The target is a nucleotidyltransferase domain-containing protein from Moraxella.

Target sequence: MTNNLSNNIPITLIIYQVCQDKGVKPLHAIESGSRAWGFASPDSDYDVRLIYRHEPDWYLRLYAGKDTFEFIENDLFNVPFDIGGWDVRKALQLLHKSNAVIFEWFNSPIMYHSDNQFLQAIQAVQNEFFDPKAIFYHYQGMAKNASGELELDKPIKLKNGFICFERC

Starting nanobody binder, numbered sequentially along the chain: QVQLVESGGGLVQAGGSLRLSCAASGYTSSIKILGWYRQAPGKERELVAGILRLSDITYYADSVKGRFTISRDNAKNTVYLQMNSLKPEDTAVYYCAAAILGGGGKTYWGQGTQVTVSS

Modelled complex:
Amino acid sequence: MTNNLSNNIPITLIIYQVCQDKGVKPLHAIESGSRAWGFASPDSDYDVRLIYRHEPDWYLRLYAGKDTFEFIENDLFNVPFDIGGWDVRKALQLLHKSNAVIFEWFNSPIMYHSDNQFLQAIQAVQNEFFDPKAIFYHYQGMAKNASGELELDKPIKLKNGFICFERC
Amino acid sequence: QVQLVESGGGLVQAGGSLRLSCAASGYTSSIKILGWYRQAPGKERELVAGILRLSDITYYADSVKGRFTISRDNAKNTVYLQMNSLKPEDTAVYYCAAAILGGGGKTYWGQGTQVTVSS
């Protein structure tokens, strides 16, 4: 029972419509929720994560504009539907800093859209910016916050090469 | 409320062409996305093609790309599917669908039109 994630409306077309309404272009869009990790049921939420770009003149502005957006529908597929978007300059800055979240977005098994030239460029440089120490601290911090405190003598679970707290 | 009525289905020989129409009525100004789906006997309903109502951005399933063309005439509140080079595998009931985004979202479906492609 794998899935029929786009039986009602292609999520790709929804992404294009939302980007058109925001005056941006989609570069890379993936599923980040339970559907991406094999835990999905027909009732599972959609958690779409998107990298988008503005027209070049936007980046030449004296003052930077907003570099994120969110689009939420609660009943479009009879389950919650969420698009969280990051501007491409923000995404590249986070990649340069080895942000764990942006690596998750580039490695999702479910891709709704990707610009071929953009994806090839990211794949060519992705390993140059991977810093295991920074990734480790990100997931260690998440585990500490979820538990409410750090206990030095408690074992920390390790899953898929990263520390994972029990709510995974 | 939105009502969708498909027409243009029928029997056609392999290699032939058909043009499906879907007339929308009711509260059509809120429609953002229009599409065509199909369901063959014993199979699940699948997306065939989609189009944004207010732009020329389209989507096609790999199985129909290059053979089918989706289009719309907003003055008539109508979406079309031009089906060329038809194959027996295209035999199905074809459904029109419309999606409204915002306010929680909603998808509307037509009743379907039969397309049968004979060898």

Every structure and every effect on binding described here is predicted by computation, not measured.

## Variant 1: positions 33 and 55

The first mutations are Ile33Val and Ser55Ala, and the predicted call is sharply reduced binding. In the baseline, CDR1's Ile33 rests against the target's Ile9, Leu13 and Ile14, while CDR2's Ser55 hydrogen-bonds to the target's Gln20. Valine is a carbon smaller and alanine has no hydroxyl. The variant has no reliable placement on the target, so its contacts are unknown. The starting design remains the baseline.

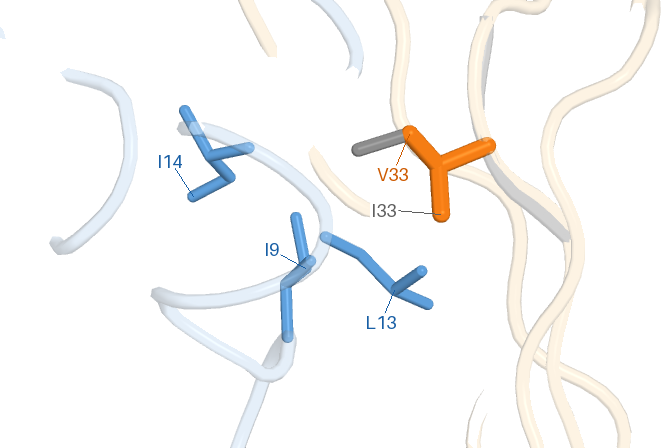
Ile33Val, overlaid on the earlier pose, by target Ile9, Leu13 and Ile14, with the old side chain gray, the new one orange and target residues blue. These views use one predicted model apiece and draw its polar contacts as dashes; the description keeps to bonds found in a majority of the models.

## Variant 2: positions 101 and 102

With Leu101Lys and Gly102His in CDR3, predicted affinity falls steeply. Leu101 lies against the target's Gln17 and Leu76, and the Gly102 backbone hydrogen-bonds to the target's Glu73. A charge in a partly nonpolar spot, or a ring where there was no side chain, could explain why no dependable complex emerges. Neither mutation is kept.

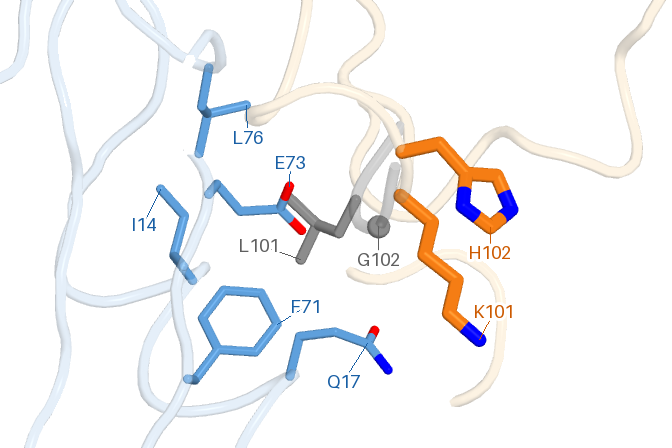
Leu101Lys and Gly102His, overlaid on the earlier pose, near target Gln17, Glu73 and Leu76.

## Variant 3: positions 50 and 102

Relative to the baseline, Gly50Thr and Gly102Val make a far poorer predicted binder. Gly50 in CDR2 only grazes the target's Leu13, while Gly102 holds its backbone bond to Glu73. Both replacements branch close to the backbone and may demand room that is unavailable. The binding position becomes uncertain, and both glycines stay.

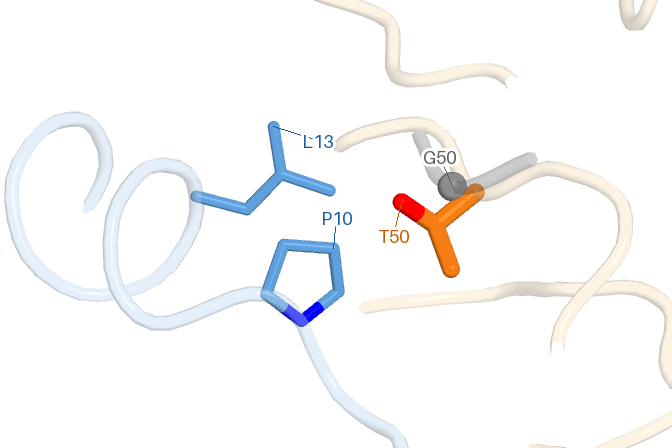
Gly50Thr beside target Pro10 and Leu13.

## Variant 4: positions 52 and 105

The computed affinity of the Leu52Met, Gly105Val variant decreases greatly. Leu52 in CDR2 covers Leu13, Tyr16 and Gln17 on a target helix, and the Gly105 backbone in CDR3 also bonds to the target's Glu73. Methionine keeps the hydrophobicity but changes the shape, and valine restricts the loop. With no trustworthy pose to separate these effects, both are dropped.

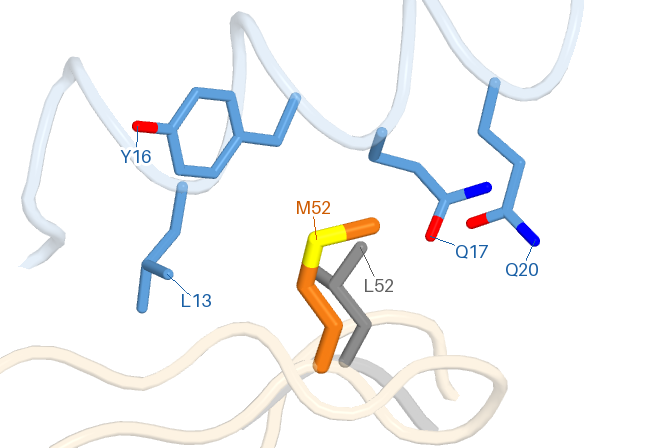
Leu52Met facing target Leu13, Tyr16, Gln17 and Gln20.

## Variant 5: positions 100 and 104

The affinity predicted with Ile100Pro and Gly104Ser trails the baseline's by a wide margin. Ile100 merely brushes the target's Leu76, but Gly104 bonds through its backbone to the target's Glu73 and to the backbone of Asp75 and Leu76. Both mutations narrow the shapes CDR3 can adopt, which may disrupt that pairing. No clear binding mode is found, and the baseline stands.

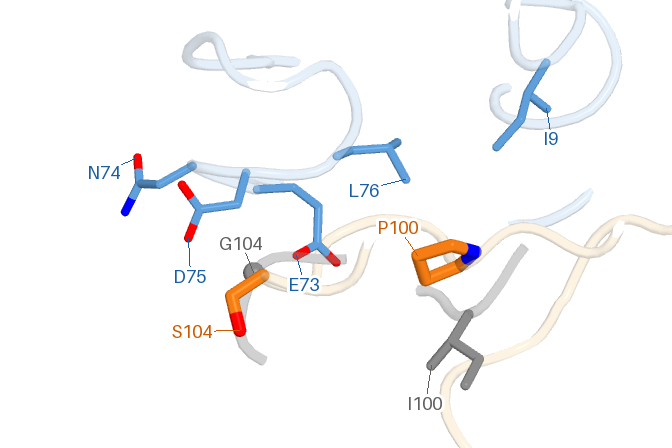
Gly104Ser and Ile100Pro, overlaid on the earlier pose, near target Glu73, Asp75 and Leu76.

## Variant 6: positions 52 and 54

With Leu52Tyr and Leu54Phe, binding is expected to be severely compromised. Leu52 already fits against the target's Leu13, Tyr16 and Gln17, whereas Leu54 scarcely reaches Gln20. Rigid rings may hold CDR2 away from the helix, though the modelled complex is too uncertain to show this. Both leucines remain.

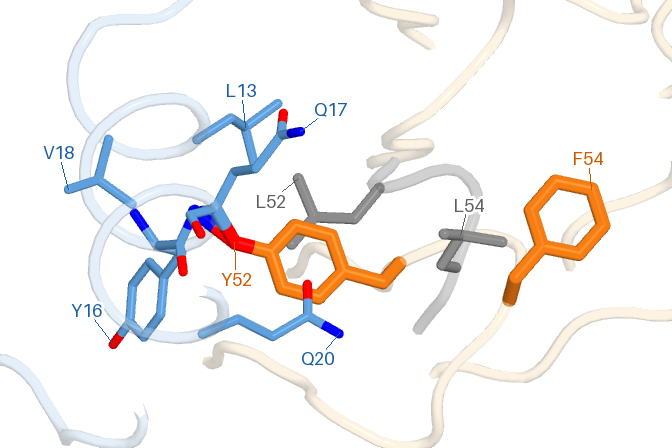
Leu52Tyr and Leu54Phe near target Leu13, Tyr16, Gln17 and Gln20.

## Variant 7: positions 33 and 104

Next come Ile33Val and Gly104Asp, with a predicted call of much weaker binding. Valine trims the side chain facing the target's Ile9, Leu13 and Ile14. Aspartate removes glycine's flexibility and brings a negative charge near the target's acidic Glu73 and Asp75, a plausible added cost. The variant finds no convincing placement and is set aside.

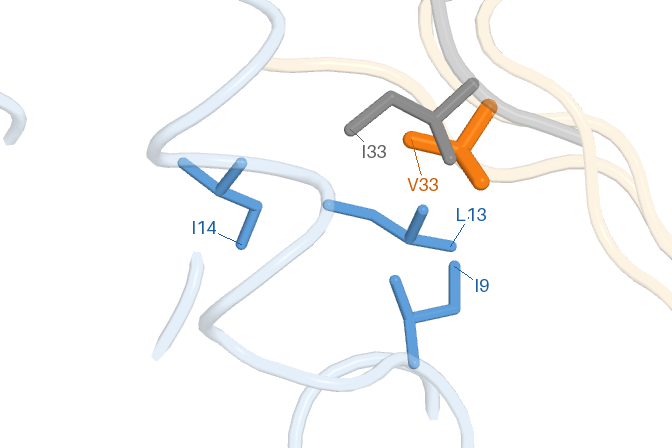
Ile33Val facing target Ile9, Leu13 and Ile14.

## Variant 8: positions 52 and 105

Where Leu52Pro and Gly105Asp are made, modelled affinity drops far below the baseline's. Proline lacks leucine's reach toward the target's Leu13, Tyr16 and Gln17, and aspartate adds a side chain where the binder's backbone closely approaches Glu73. Either could account for the unresolved pose, and neither is carried forward.

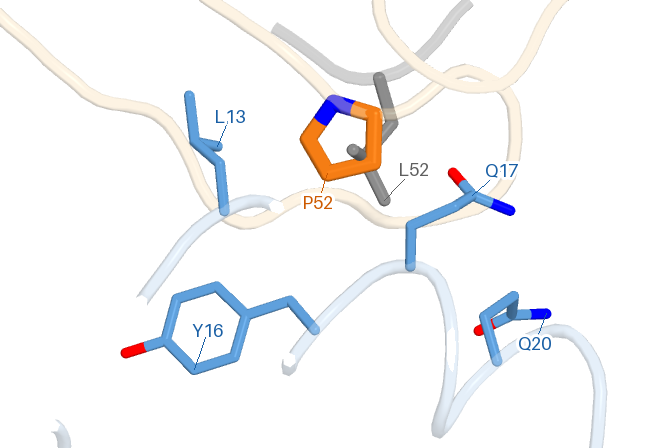
Leu52Pro by target Leu13, Tyr16, Gln17 and Gln20.

## Variant 9: positions 54 and 101

Against the baseline, Leu54His and Leu101Ala give a much poorer predicted binder. Leu54 has only a marginal contact with the target's Gln20 to lose, whereas Leu101 spans Gln17 and Leu76. Shrinking Leu101 to alanine is therefore the likelier cause, but this is an inference without a reliable complex. The baseline is unchanged.

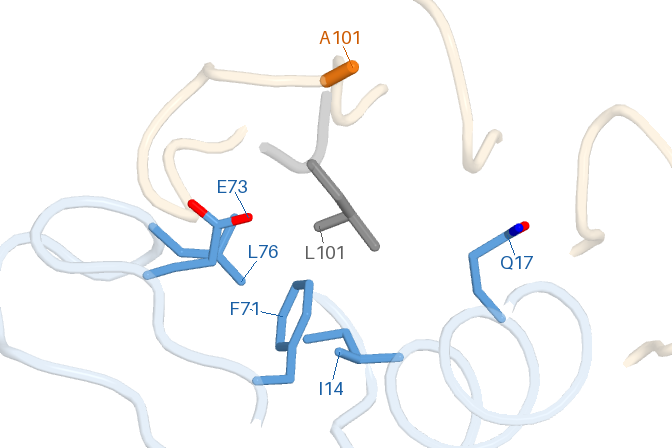
Leu101Ala, overlaid on the earlier pose, near target Ile14, Gln17 and Leu76.

## Variant 10: positions 55 and 104

The predicted affinity of the Ser55Tyr, Gly104Leu variant decreases heavily. Both mutations put bulk where small residues make close hydrogen bonds, Ser55 to the target's Gln20 and Gly104 to its Glu73, Asp75 and Leu76. Crowding may be why the binder has no well-defined position. Both are discarded.

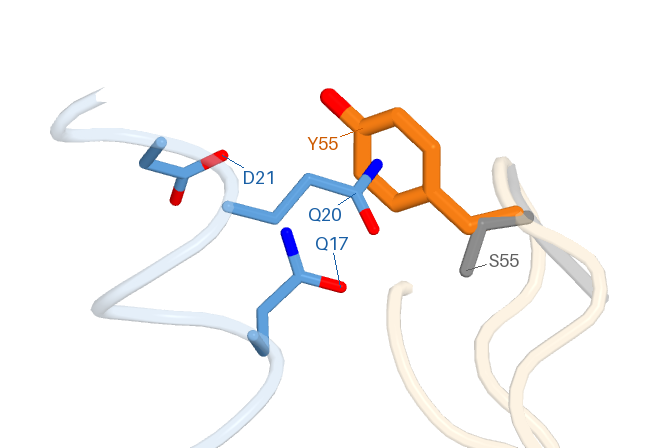
Ser55Tyr, overlaid on the earlier pose, near target Gln17, Gln20 and Asp21.

## Variant 11: positions 33 and 59

The affinity predicted with Ile33Val and Tyr59Asn exceeds the baseline's. Of the target's Ile9, Leu13 and Ile14, Val33 keeps only Leu13. In CDR2, Tyr59 lay against the target's Pro10 and Leu13, and Asn59 likewise keeps Leu13.

Losing contacts does not explain a gain, although smaller side chains might let the binder settle more comfortably. Ile33Val also appears in variants 1 and 7, so its effect cannot be judged apart from its partner's. Both mutations enter the new baseline.

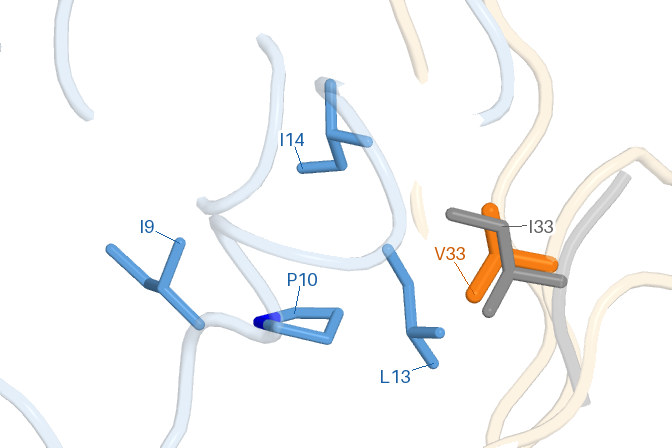
Ile33Val by target Ile9, Pro10, Leu13 and Ile14.

## Variant 12: positions 55 and 107

With Ser55Ala and Thr107Met, binding is expected to improve. Ala55 trades serine's hydrogen bond for simple contact with the target's Gln20. In CDR3, Thr107 only skimmed the target's Leu76 and Phe77, whereas Met107 nestles against Pro10 and Phe77. A long, flexible, nonpolar side chain plausibly suits these rings.

The binder also shifts. Asn59 gains the target's Thr12, Leu101 exchanges Leu76 for Phe77, and Gly104 forms a backbone hydrogen bond with Phe77. Framework Leu47 leaves the target's Pro10, and Gly102 loses its bond to Glu73. Neither mutation is tested alone, so the credit belongs to the pair, which joins the baseline.

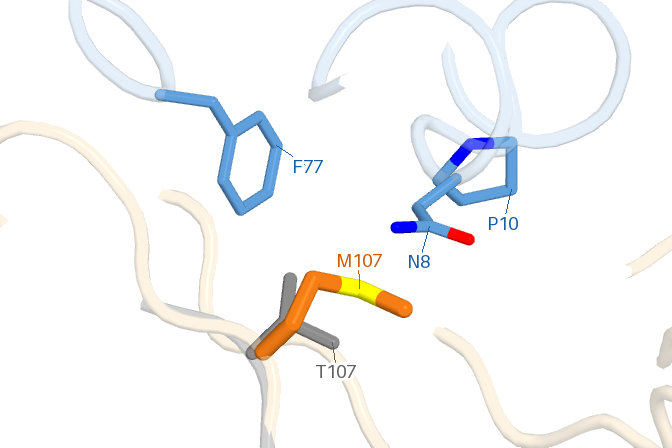
Thr107Met by target Asn8, Pro10 and Phe77, with the old binder overlaid on the new pose.

## Variant 13: positions 33 and 57

For Val33Asn and Ile57Thr, the predicted call is greatly reduced binding. Val33 now sits against the target's Pro10 and Leu13, and Ile57 in CDR2 leans on Tyr16. Making both more polar probably weakens these hydrophobic contacts, and no dependable pose remains. Variant 12 stays the baseline.

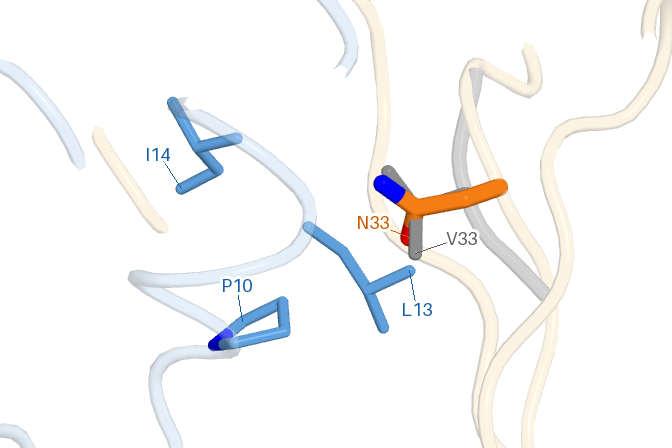
Val33Asn, overlaid on the earlier pose, near target Pro10, Leu13 and Ile14.

## Variant 14: positions 51 and 105

Where Ile51Leu and Gly105Ser are made, computed affinity plunges. Ile51 in CDR2 hardly meets the target's Leu13, and Gly105 now only grazes Leu76 and Phe77. Such light contacts do not explain why the placement becomes uncertain, though altered loop shape might. Neither mutation is retained.

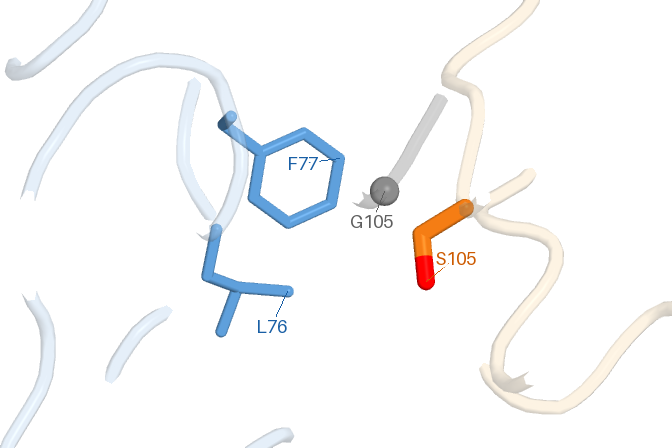
Gly105Ser, overlaid on the earlier pose, beside target Leu76 and Phe77.

## Variant 15: positions 101 and 105

Relative to the baseline, Leu101Val and Gly105Lys make a far weaker predicted binder. Leu101 bridges the target's Ile14, Gln17 and Phe77, a span valine may be too short to cover. Lysine replaces the flexible Gly105 at the edge of the target's Leu76 and Phe77. No credible complex results, and the baseline holds.

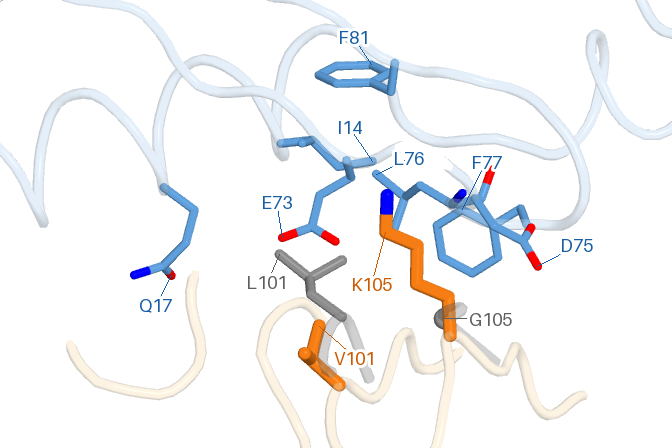
Leu101Val and Gly105Lys, overlaid on the earlier pose, near target Ile14, Gln17, Leu76 and Phe77.

## Variant 16: positions 59 and 106

The modelled affinity of the Asn59Tyr, Lys106Ile variant decreases sharply. The original tyrosine may fit poorly where Asn59 now meets the target's Thr12 and Leu13. However, Lys106 in CDR3, which just brushes the target's Phe77, loses its charge at the same time. The pose is too uncertain to tell which matters, and both mutations are dropped.

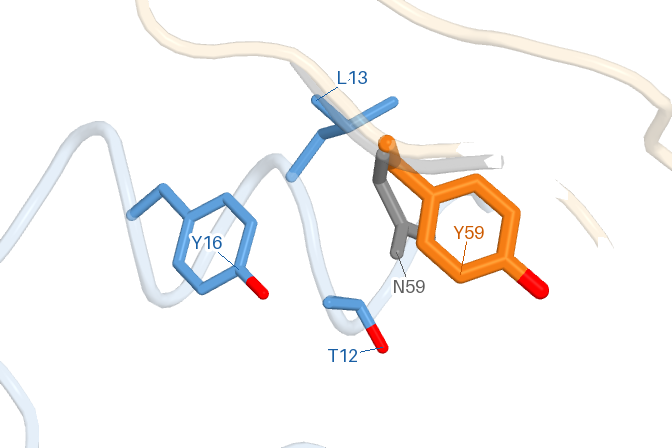
Asn59Tyr by target Thr12, Leu13 and Tyr16.

## The resulting design

The best design is variant 12, carrying Ile33Val, Ser55Ala, Tyr59Asn and Thr107Met. It is predicted to bind far better than the start, with a confidently modelled interface.

Final sequence: QVQLVESGGGLVQAGGSLRLSCAASGYTSSIKVLGWYRQAPGKERELVAGILRLADITNYADSVKGRFTISRDNAKNTVYLQMNSLKPEDTAVYYCAAAILGGGGKMYWGQGTQVTVSS

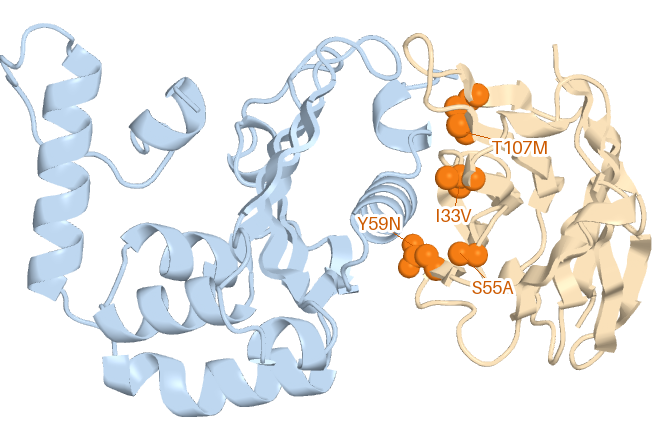
The whole final complex, with the target pale blue, the binder pale orange and side chains that differ from the start as orange spheres.

## What this target wants

The predictions favor mostly nonpolar coverage of the target's helix from Thr12 to Gln20. The binder's Leu52 covers Leu13, Tyr16 and Gln17, supported by Val33 on Pro10 and Leu13, Ile57 on Tyr16, and Lys32 on Gln17. Compact residues suit its flanks, with Ala55 at Gln20 and Asn59 at Thr12 and Leu13.

CDR3 does best with long nonpolar side chains, Leu101 and Met107, against the target's Phe77, while Gly104 pairs with that residue's backbone. In the framework, Tyr37 and Trp109 meet the target's Asn8, and Glu44 hydrogen-bonds to Asn7, though none of these is varied.

The predictions argue against replacing the binder's Gly102, Gly104 or Gly105, changing Leu52, shortening or charging Leu101, and making positions 33 and 57 polar together. Every variant pairs two mutations, so these cautions are patterns across combinations and do not isolate any single residue.